Designing a minibinder against bacterial guanine deaminase

A leucine sits among lysine, arginine and histidine side chains on a surface helix of bacterial guanine deaminase, a greasy spot in polar surroundings. That helix and a nearby strand form most of the site for an 84-residue minibinder. All structures and binding changes here come from computer predictions, not from experiments.

Target sequence: MNTEDLQKKYMRLAIHDAEQNCKTGNGGPFGACIVKQGEVIAVAHNTVLQADATCHAEVNAIRQASQVLNTYDLSGCMIYSTTEPCPMCFSAIHWANIAQIISGTCIADVQKMGFHELPITNQTLKELGNSPIQLTPNFLREECLLLLQHWQNSEQGHAY

Starting binder: ELRISLAAFGRLPAGPEALEDLAGSEPLPPTVTISDADFEAFIRDFDGFLDSADDFIDRNMPPEVRAPLKRAFARYLAERRAQQ

The two are predicted to dock like this:
Amino acid sequence: MNTEDLQKKYMRLAIHDAEQNCKTGNGGPFGACIVKQGEVIAVAHNTVLQADATCHAEVNAIRQASQVLNTYDLSGCMIYSTTEPCPMCFSAIHWANIAQIISGTCIADVQKMGFHELPITNQTLKELGNSPIQLTPNFLREECLLLLQHWQNSEQGHAY
Amino acid sequence: ELRISLAAFGRLPAGPEALEDLAGSEPLPPTVTISDADFEAFIRDFDGFLDSADDFIDRNMPPEVRAPLKRAFARYLAERRAQQ
Repeated sequence: MNTEDLQKKYMRLAIHDAEQNCKTGNGGPFGACIVKQGEVIAVAHNTVLQADATCHAEVNAIRQASQVLNTYDLSGCMIYSTTEPCPMCFSAIHWANIAQIISGTCIADVQKMGFHELPITNQTLKELGNSPIQLTPNFLREECLLLLQHWQNSEQGHAY
Repeated sequence: ELRISLAAFGRLPAGPEALEDLAGSEPLPPTVTISDADFEAFIRDFDGFLDSADDFIDRNMPPEVRAPLKRAFARYLAERRAQQ
């Protein structure tokens, strides 16, 4: 199995988890998947509407991965995020020592949907902060856009 | 084939609570391998996957974890059906 086929599966796990969550009203259409050495360690979704404003998919995934690995240090991990992490999540990923962010859609895509975004890109944060995180945007972008569209067309689809 | 920690989903029966029926034994292995066919079923038809979860568990899980996983999946299905 080639690396790209596995990467697609990782992102599709994040998409699927977000799609199931969209039916519950616990948060927006955002999913994340953390992988270490070819093993899926965490799959999580946004739970802001159930919990609090910090419970983005990426933060939830970091918390779950840290519990699974019994450490705060996620060195050697990659995170697949259906949408480019916001500045809070980028910072959390940086502090967790995650090596790479693979993202599907970008902050601008969700800002157009009415989400209250802090519109600072990961590239800008990486440059200003001299972060070593590798950024891979537009991965499975079309499938990640469909996730946003399905949510927007659903009964639960109200930006916050 | 996909390798995944049993605890990766927190909400699904991969967490420590899902495995508590094995108290007094060593912790279960946290990682399983999922075939391409089972992955496709999971992604494309999750309700169908859940309806046949017992078969999935029998094919993919070590014998010692099958009963507790089947109980955890049954509980998850009941909760899911209550939420529609």

Initially, binder Arg3 and Ser5 pair with the backbone of target Val40, while binder Phe39, Phe42, Ile43 and Phe46 lie along the target helix from Lys9 to Gln20. Mutations always refer to the binder.

What happens with Ile4Leu and Phe39Leu, where Ile4 touches target Val40 and Phe39 rests on target Lys9 and Leu13? Predicted affinity falls sharply, and no reliable complex emerges. Both mutations stay hydrophobic, so shape probably matters at one or both positions.

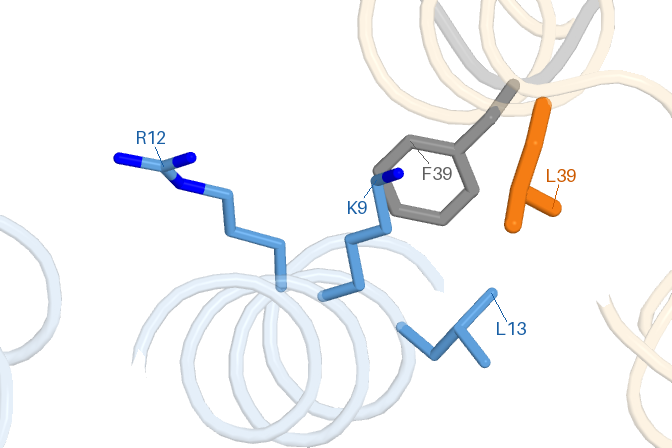
Phe39Leu overlaid on the earlier pose near target Lys9, Arg12 and Leu13, with the old side chain gray, the new one orange and target residues blue. Throughout, dashed lines are the polar contacts of just the one model drawn; the text counts only contacts that most of the models share.

What if that same ring undergoes Phe39Tyr, alongside Ser52His at a position with no lasting target contact? This variant is expected to be a stronger binder and becomes the best design so far. Tyr39 keeps the packing and adds a hydrogen bond to the backbone of target Lys9, while binder Ser5 gains one to the backbone of target Ile41. The new hydroxyl is a plausible contributor, though the two mutations are not separated.

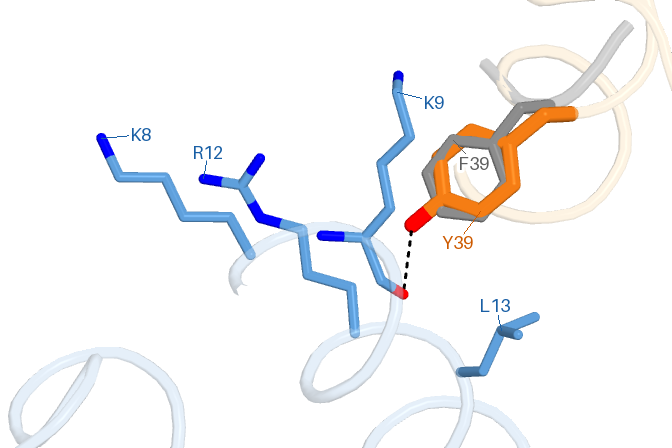
Phe39Tyr beside target Lys8, Lys9, Arg12 and Leu13.

How do Leu19Phe and Pro68Arg fare, when neither original residue steadily touches the target? Predicted affinity is lower, and the pair is dropped. The new residues make no steady contact either, yet binder Ser5 loses its bond to target Ile41, and binder Phe42 and Phe46 leave target Leu13 and Gln20, respectively. An indirect shift in the binder's seating may be responsible.

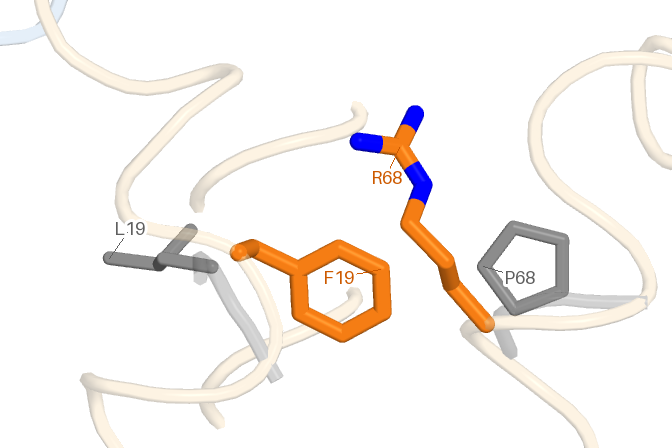
Leu19Phe and Pro68Arg, with no target residue close enough to draw.

What about Leu19Phe with Phe9Ile and Pro13Leu, all at positions without steady target contact in the best design so far? The combination is predicted to strengthen binding, and all three are carried forward. None engages the target directly. Elsewhere, binder Ser5, Ala8 and Leu12 settle against target Ile41, Ala42 and Asp17, respectively, while binder Phe42 leaves target Leu13. The binder's first helix may sit differently, but no single mutation can be credited.

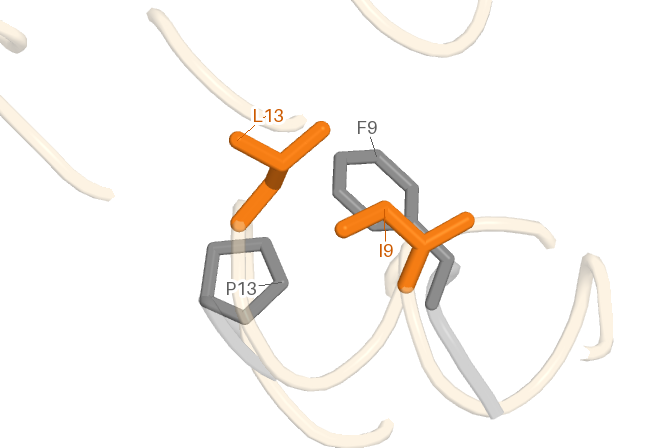
Phe9Ile and Pro13Leu, with no target residue within drawing range.

What follows from Ile4Arg, Phe46Leu and Gln83His, where Ile4 meets target Val40, Phe46 covers target His16 and Gln20, and Gln83 grazes target Lys23? The variant is expected to be a much weaker binder and is discarded. It cannot be placed on the target with confidence. A charge beside target Val40, or the loss of a ring against target His16, could each be costly.

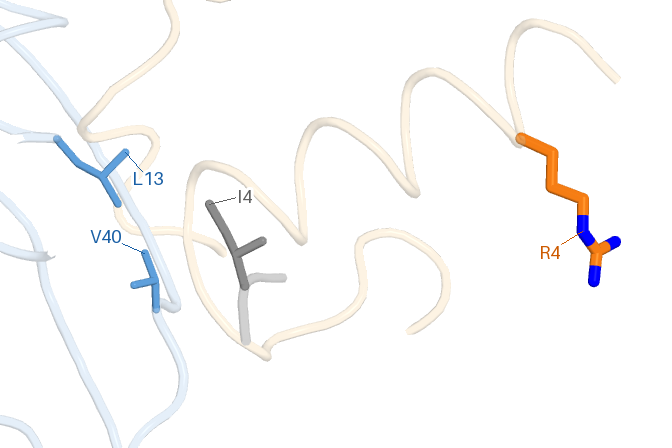
Ile4Arg overlaid on the earlier pose near target Leu13 and Val40.

How does Tyr39Glu alone perform, replacing the tyrosine that bonds to target Lys9 and covers both it and target Leu13? It is predicted to be very damaging, so tyrosine stays. The glutamate touches target Lys9 and forms a salt bridge with it, but the backbone bond and the contact with target Leu13 vanish. Binder Ile43 and Phe46 also lose packing. A charge pair apparently cannot replace a ring spread over this helix.

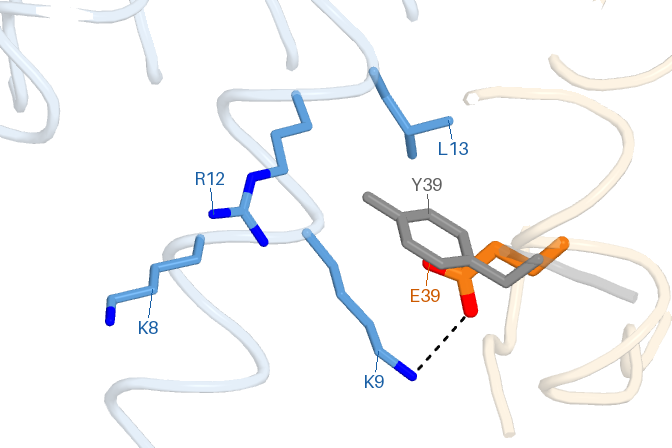
Tyr39Glu beside target Lys8, Lys9, Arg12 and Leu13.

What do Ser5Thr, Ala8Pro and Arg11Glu bring, where Ser5 bonds to target Val40 and Ile41, Ala8 touches target Ala42, and Arg11 leans on target Gln64? Predicted affinity falls steeply, and none is kept. Yet Thr5 retains the backbone bonds, Pro8 spreads along target Val40 to Val43, and Glu11 bonds to target His45. Glu11 also approaches the like charge of target Asp17, which binder Leu12 no longer touches. Repulsion or strain from proline may outweigh the added contacts.

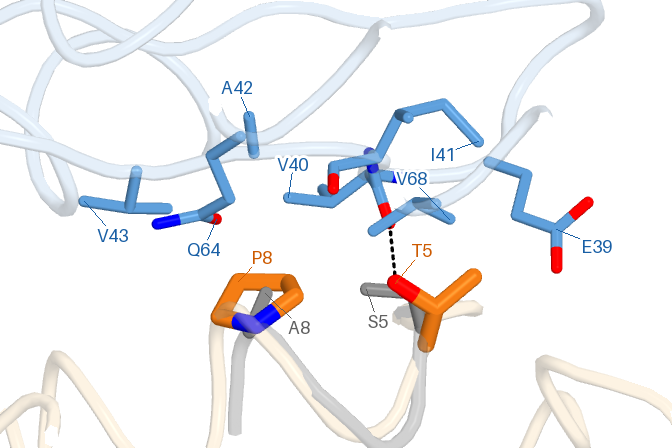
Ser5Thr and Ala8Pro near target Glu39 through Val43, Gln64 and Val68.

What is the effect of Ala8Gly, at the contact with target Ala42, plus Tyr39Arg, at the contact with target Lys9 and Leu13? The pair is predicted to weaken binding greatly and is set aside. No dependable bound arrangement appears. Glycine may loosen the binder's helix, and arginine would bring positive charge near target Lys9 and Arg12.

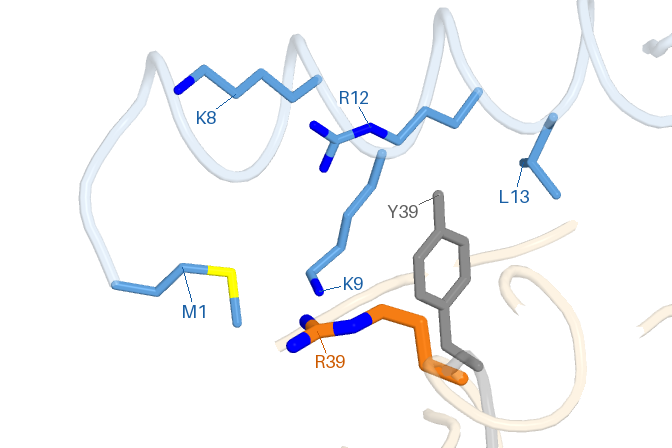
Tyr39Arg overlaid on the earlier pose near target Lys8, Lys9, Arg12 and Leu13.

What if Tyr39Phe removes the hydroxyl beside target Lys9, while Pro29Thr and Met61Phe alter loop residues with no steady target contact? Predicted affinity is essentially unchanged, and the best design so far stands. Phe39 still covers target Lys9 and Leu13 without the hydrogen bond, Thr29 reaches target Val68, and binder Ile43 leaves target Leu13. The ring may matter more than the hydroxyl, although gains and losses could be cancelling.

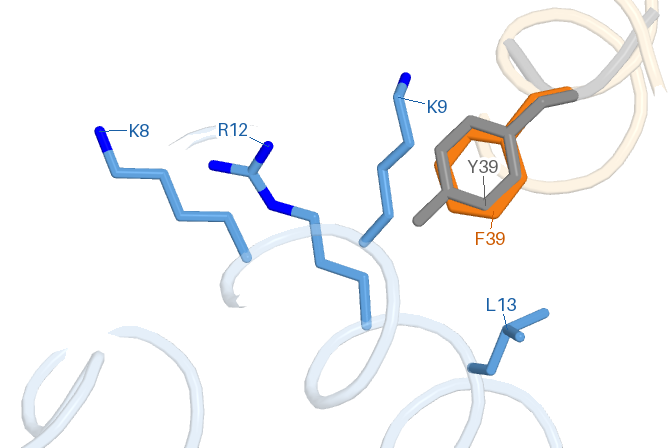
Tyr39Phe beside target Lys8, Lys9, Arg12 and Leu13.

How does Pro68Arg fare by itself, at a helix position that has no steady target contact? Predicted affinity rises, and the mutation is carried forward. Arg68 stays off the target, but binder Arg11 trades target Gln64 for a salt bridge with target Asp17 and a bond to the backbone of target Val43. Binder Phe19 now meets target Gln64, while binder Ala8 eases off target Ala42. Removing a helical proline may let the fold adjust. Its earlier showing with Leu19Phe suggests that the benefit depends on the surrounding sequence.

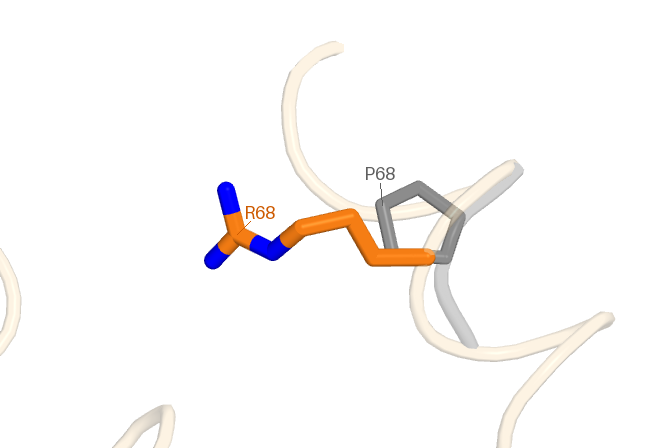
Pro68Arg, with no target residue near enough to show.

What does Ser5Val do to a position that bonds to the backbone of target Val40 and Ile41? Predicted affinity is far lower, so serine stays. No convincing complex is modelled. Valine lacks the hydroxyl that probably bonds to target Ile41, and its branched shape may crowd the strand, as threonine's might have done.

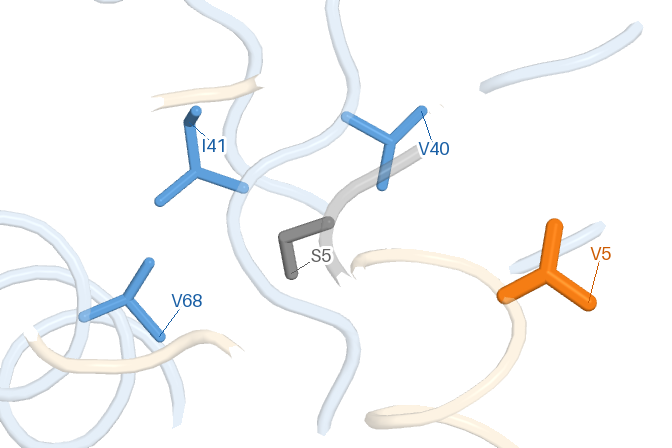
Ser5Val overlaid on the earlier pose near target Val40, Ile41 and Val68.

What about Ala8Glu and Tyr39Leu, where Ala8 brushes target Ile41 to Val43 and Tyr39 holds target Lys9 and Leu13? Together they are predicted to be highly damaging, and both are dropped. The binder's placement becomes uncertain. Glutamate may be too large and polar beside the strand, and leucine may cover the helix less well than a ring.

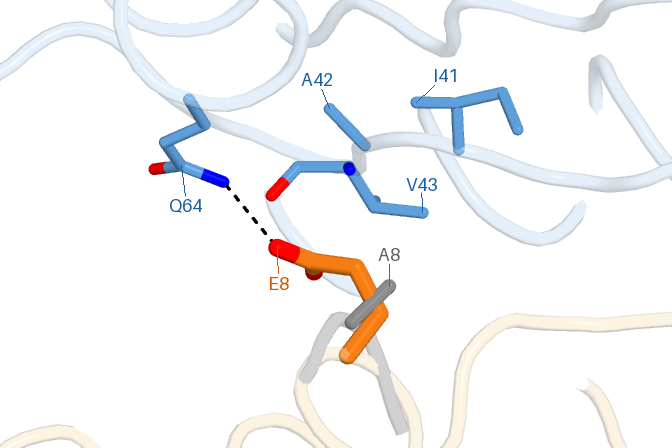
Ala8Glu overlaid on the earlier pose near target Ile41, Ala42, Val43 and Gln64.

How does Tyr39Glu, again at target Lys9 and Leu13, combine with Arg80Ser, where the arginine bonds to target Gln20 near the like charge of target Lys23? This variant is expected to be a far weaker binder and is not kept. The salt bridge to target Lys9 forms again, but Ser80 makes no steady contact and binder Ile43 leaves target Arg12. Any relief of repulsion seems too small to offset the missing ring.

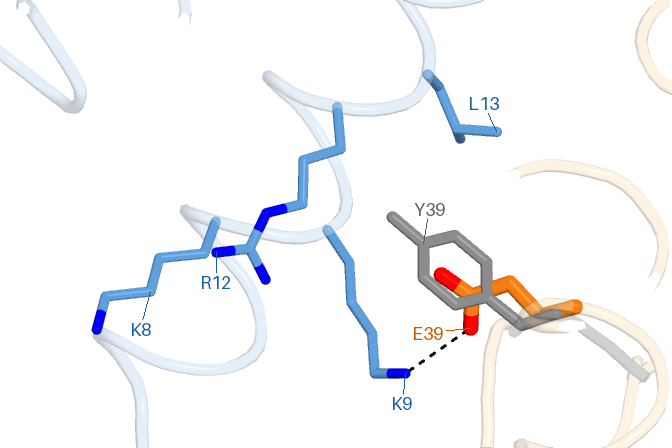
Tyr39Glu among target Lys8, Lys9, Arg12 and Leu13.

What comes of Glu20Asp and Phe42Leu, where Glu20 bonds to target Gln67 and Phe42 lies against target His16? Predicted affinity falls, and neither is retained. Leu42 still touches the histidine, but Asp20 only skims the glutamine. Binder Ala8 and Arg11 regain their packing on target Ala42 and Gln64. Shorter reach or the loss of an aromatic face could explain the decline.

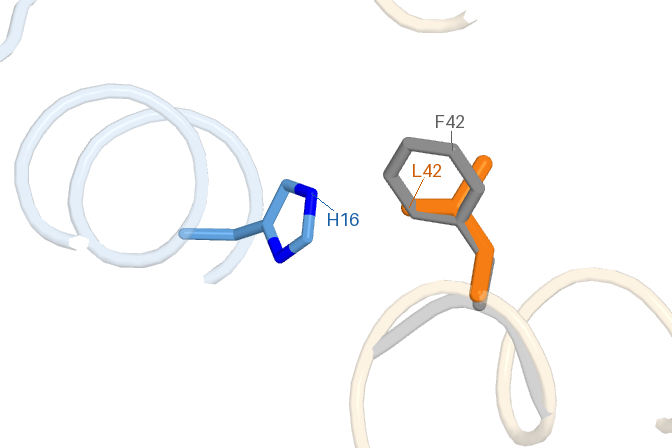
Phe42Leu beside target His16.

What results from Ala23Tyr, Ile43Arg and Arg80Gln, where Ala23 grazes target Gln67, Ile43 nestles among target Arg12, Leu13 and His16, and Arg80 bonds to target Gln20? The set is predicted to weaken binding severely and is discarded. Tyr23 and Gln80 find no steady partner, and Arg43 keeps only target Arg12, a like charge. Binder Arg11 and Phe19 lose contacts too. Replacing hydrophobic packing with repulsion is a likely cause, though it is not isolated.

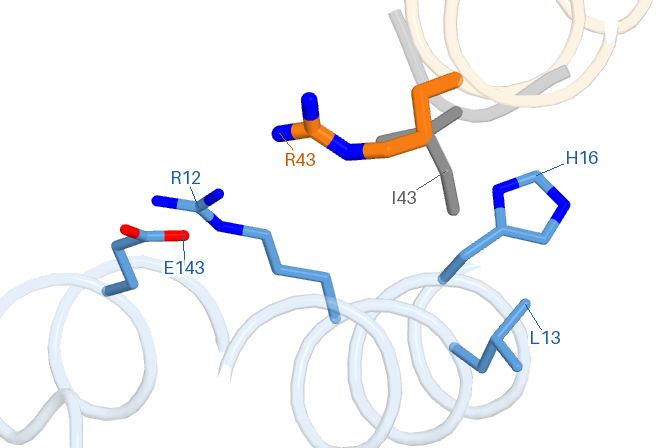
Ile43Arg near target Arg12, Leu13, His16 and Glu143.

The best design overall carries Phe9Ile, Pro13Leu, Leu19Phe, Phe39Tyr, Ser52His and Pro68Arg. Its predicted affinity is far higher than that of the starting binder, and its interface is modelled with confidence.

Final binder: ELRISLAAIGRLLAGPEAFEDLAGSEPLPPTVTISDADYEAFIRDFDGFLDHADDFIDRNMPPEVRARLKRAFARYLAERRAQQ

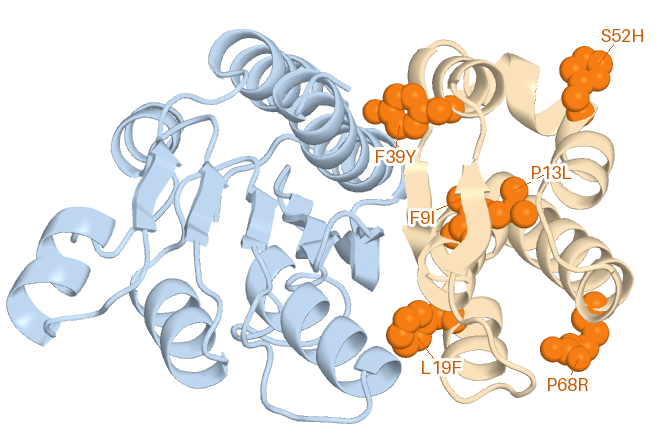
The final complex, with the target pale blue, the binder pale orange and side chains that differ from the start as orange spheres.

Along the target strand, the predictions favor backbone pairing with target Val40, supported by binder Ile4, a small hydroxyl side chain at binder position 5, and a salt bridge from binder Arg3 to target Glu39. Along the target helix, they favor an aromatic ring at binder position 39 over target Lys9 and Leu13, with hydrophobic binder Phe42, Ile43 and Phe46 around target His16. At the edges, binder Arg11, Glu20, Asp36 and Arg80 pair with target Asp17, Gln67, Lys9 and Gln20, respectively, and binder Phe19 covers target Gln64, Gln67 and Val68.

The predictions most clearly disfavor glutamate at binder position 39 and valine at position 5. Less directly, from combined mutations, they argue against leucine in place of the interface rings, charge at binder positions 4 and 43, an acid at 11, and replacing Ala8. They also favor some changes away from the interface, which are best judged in the sequence that will carry them.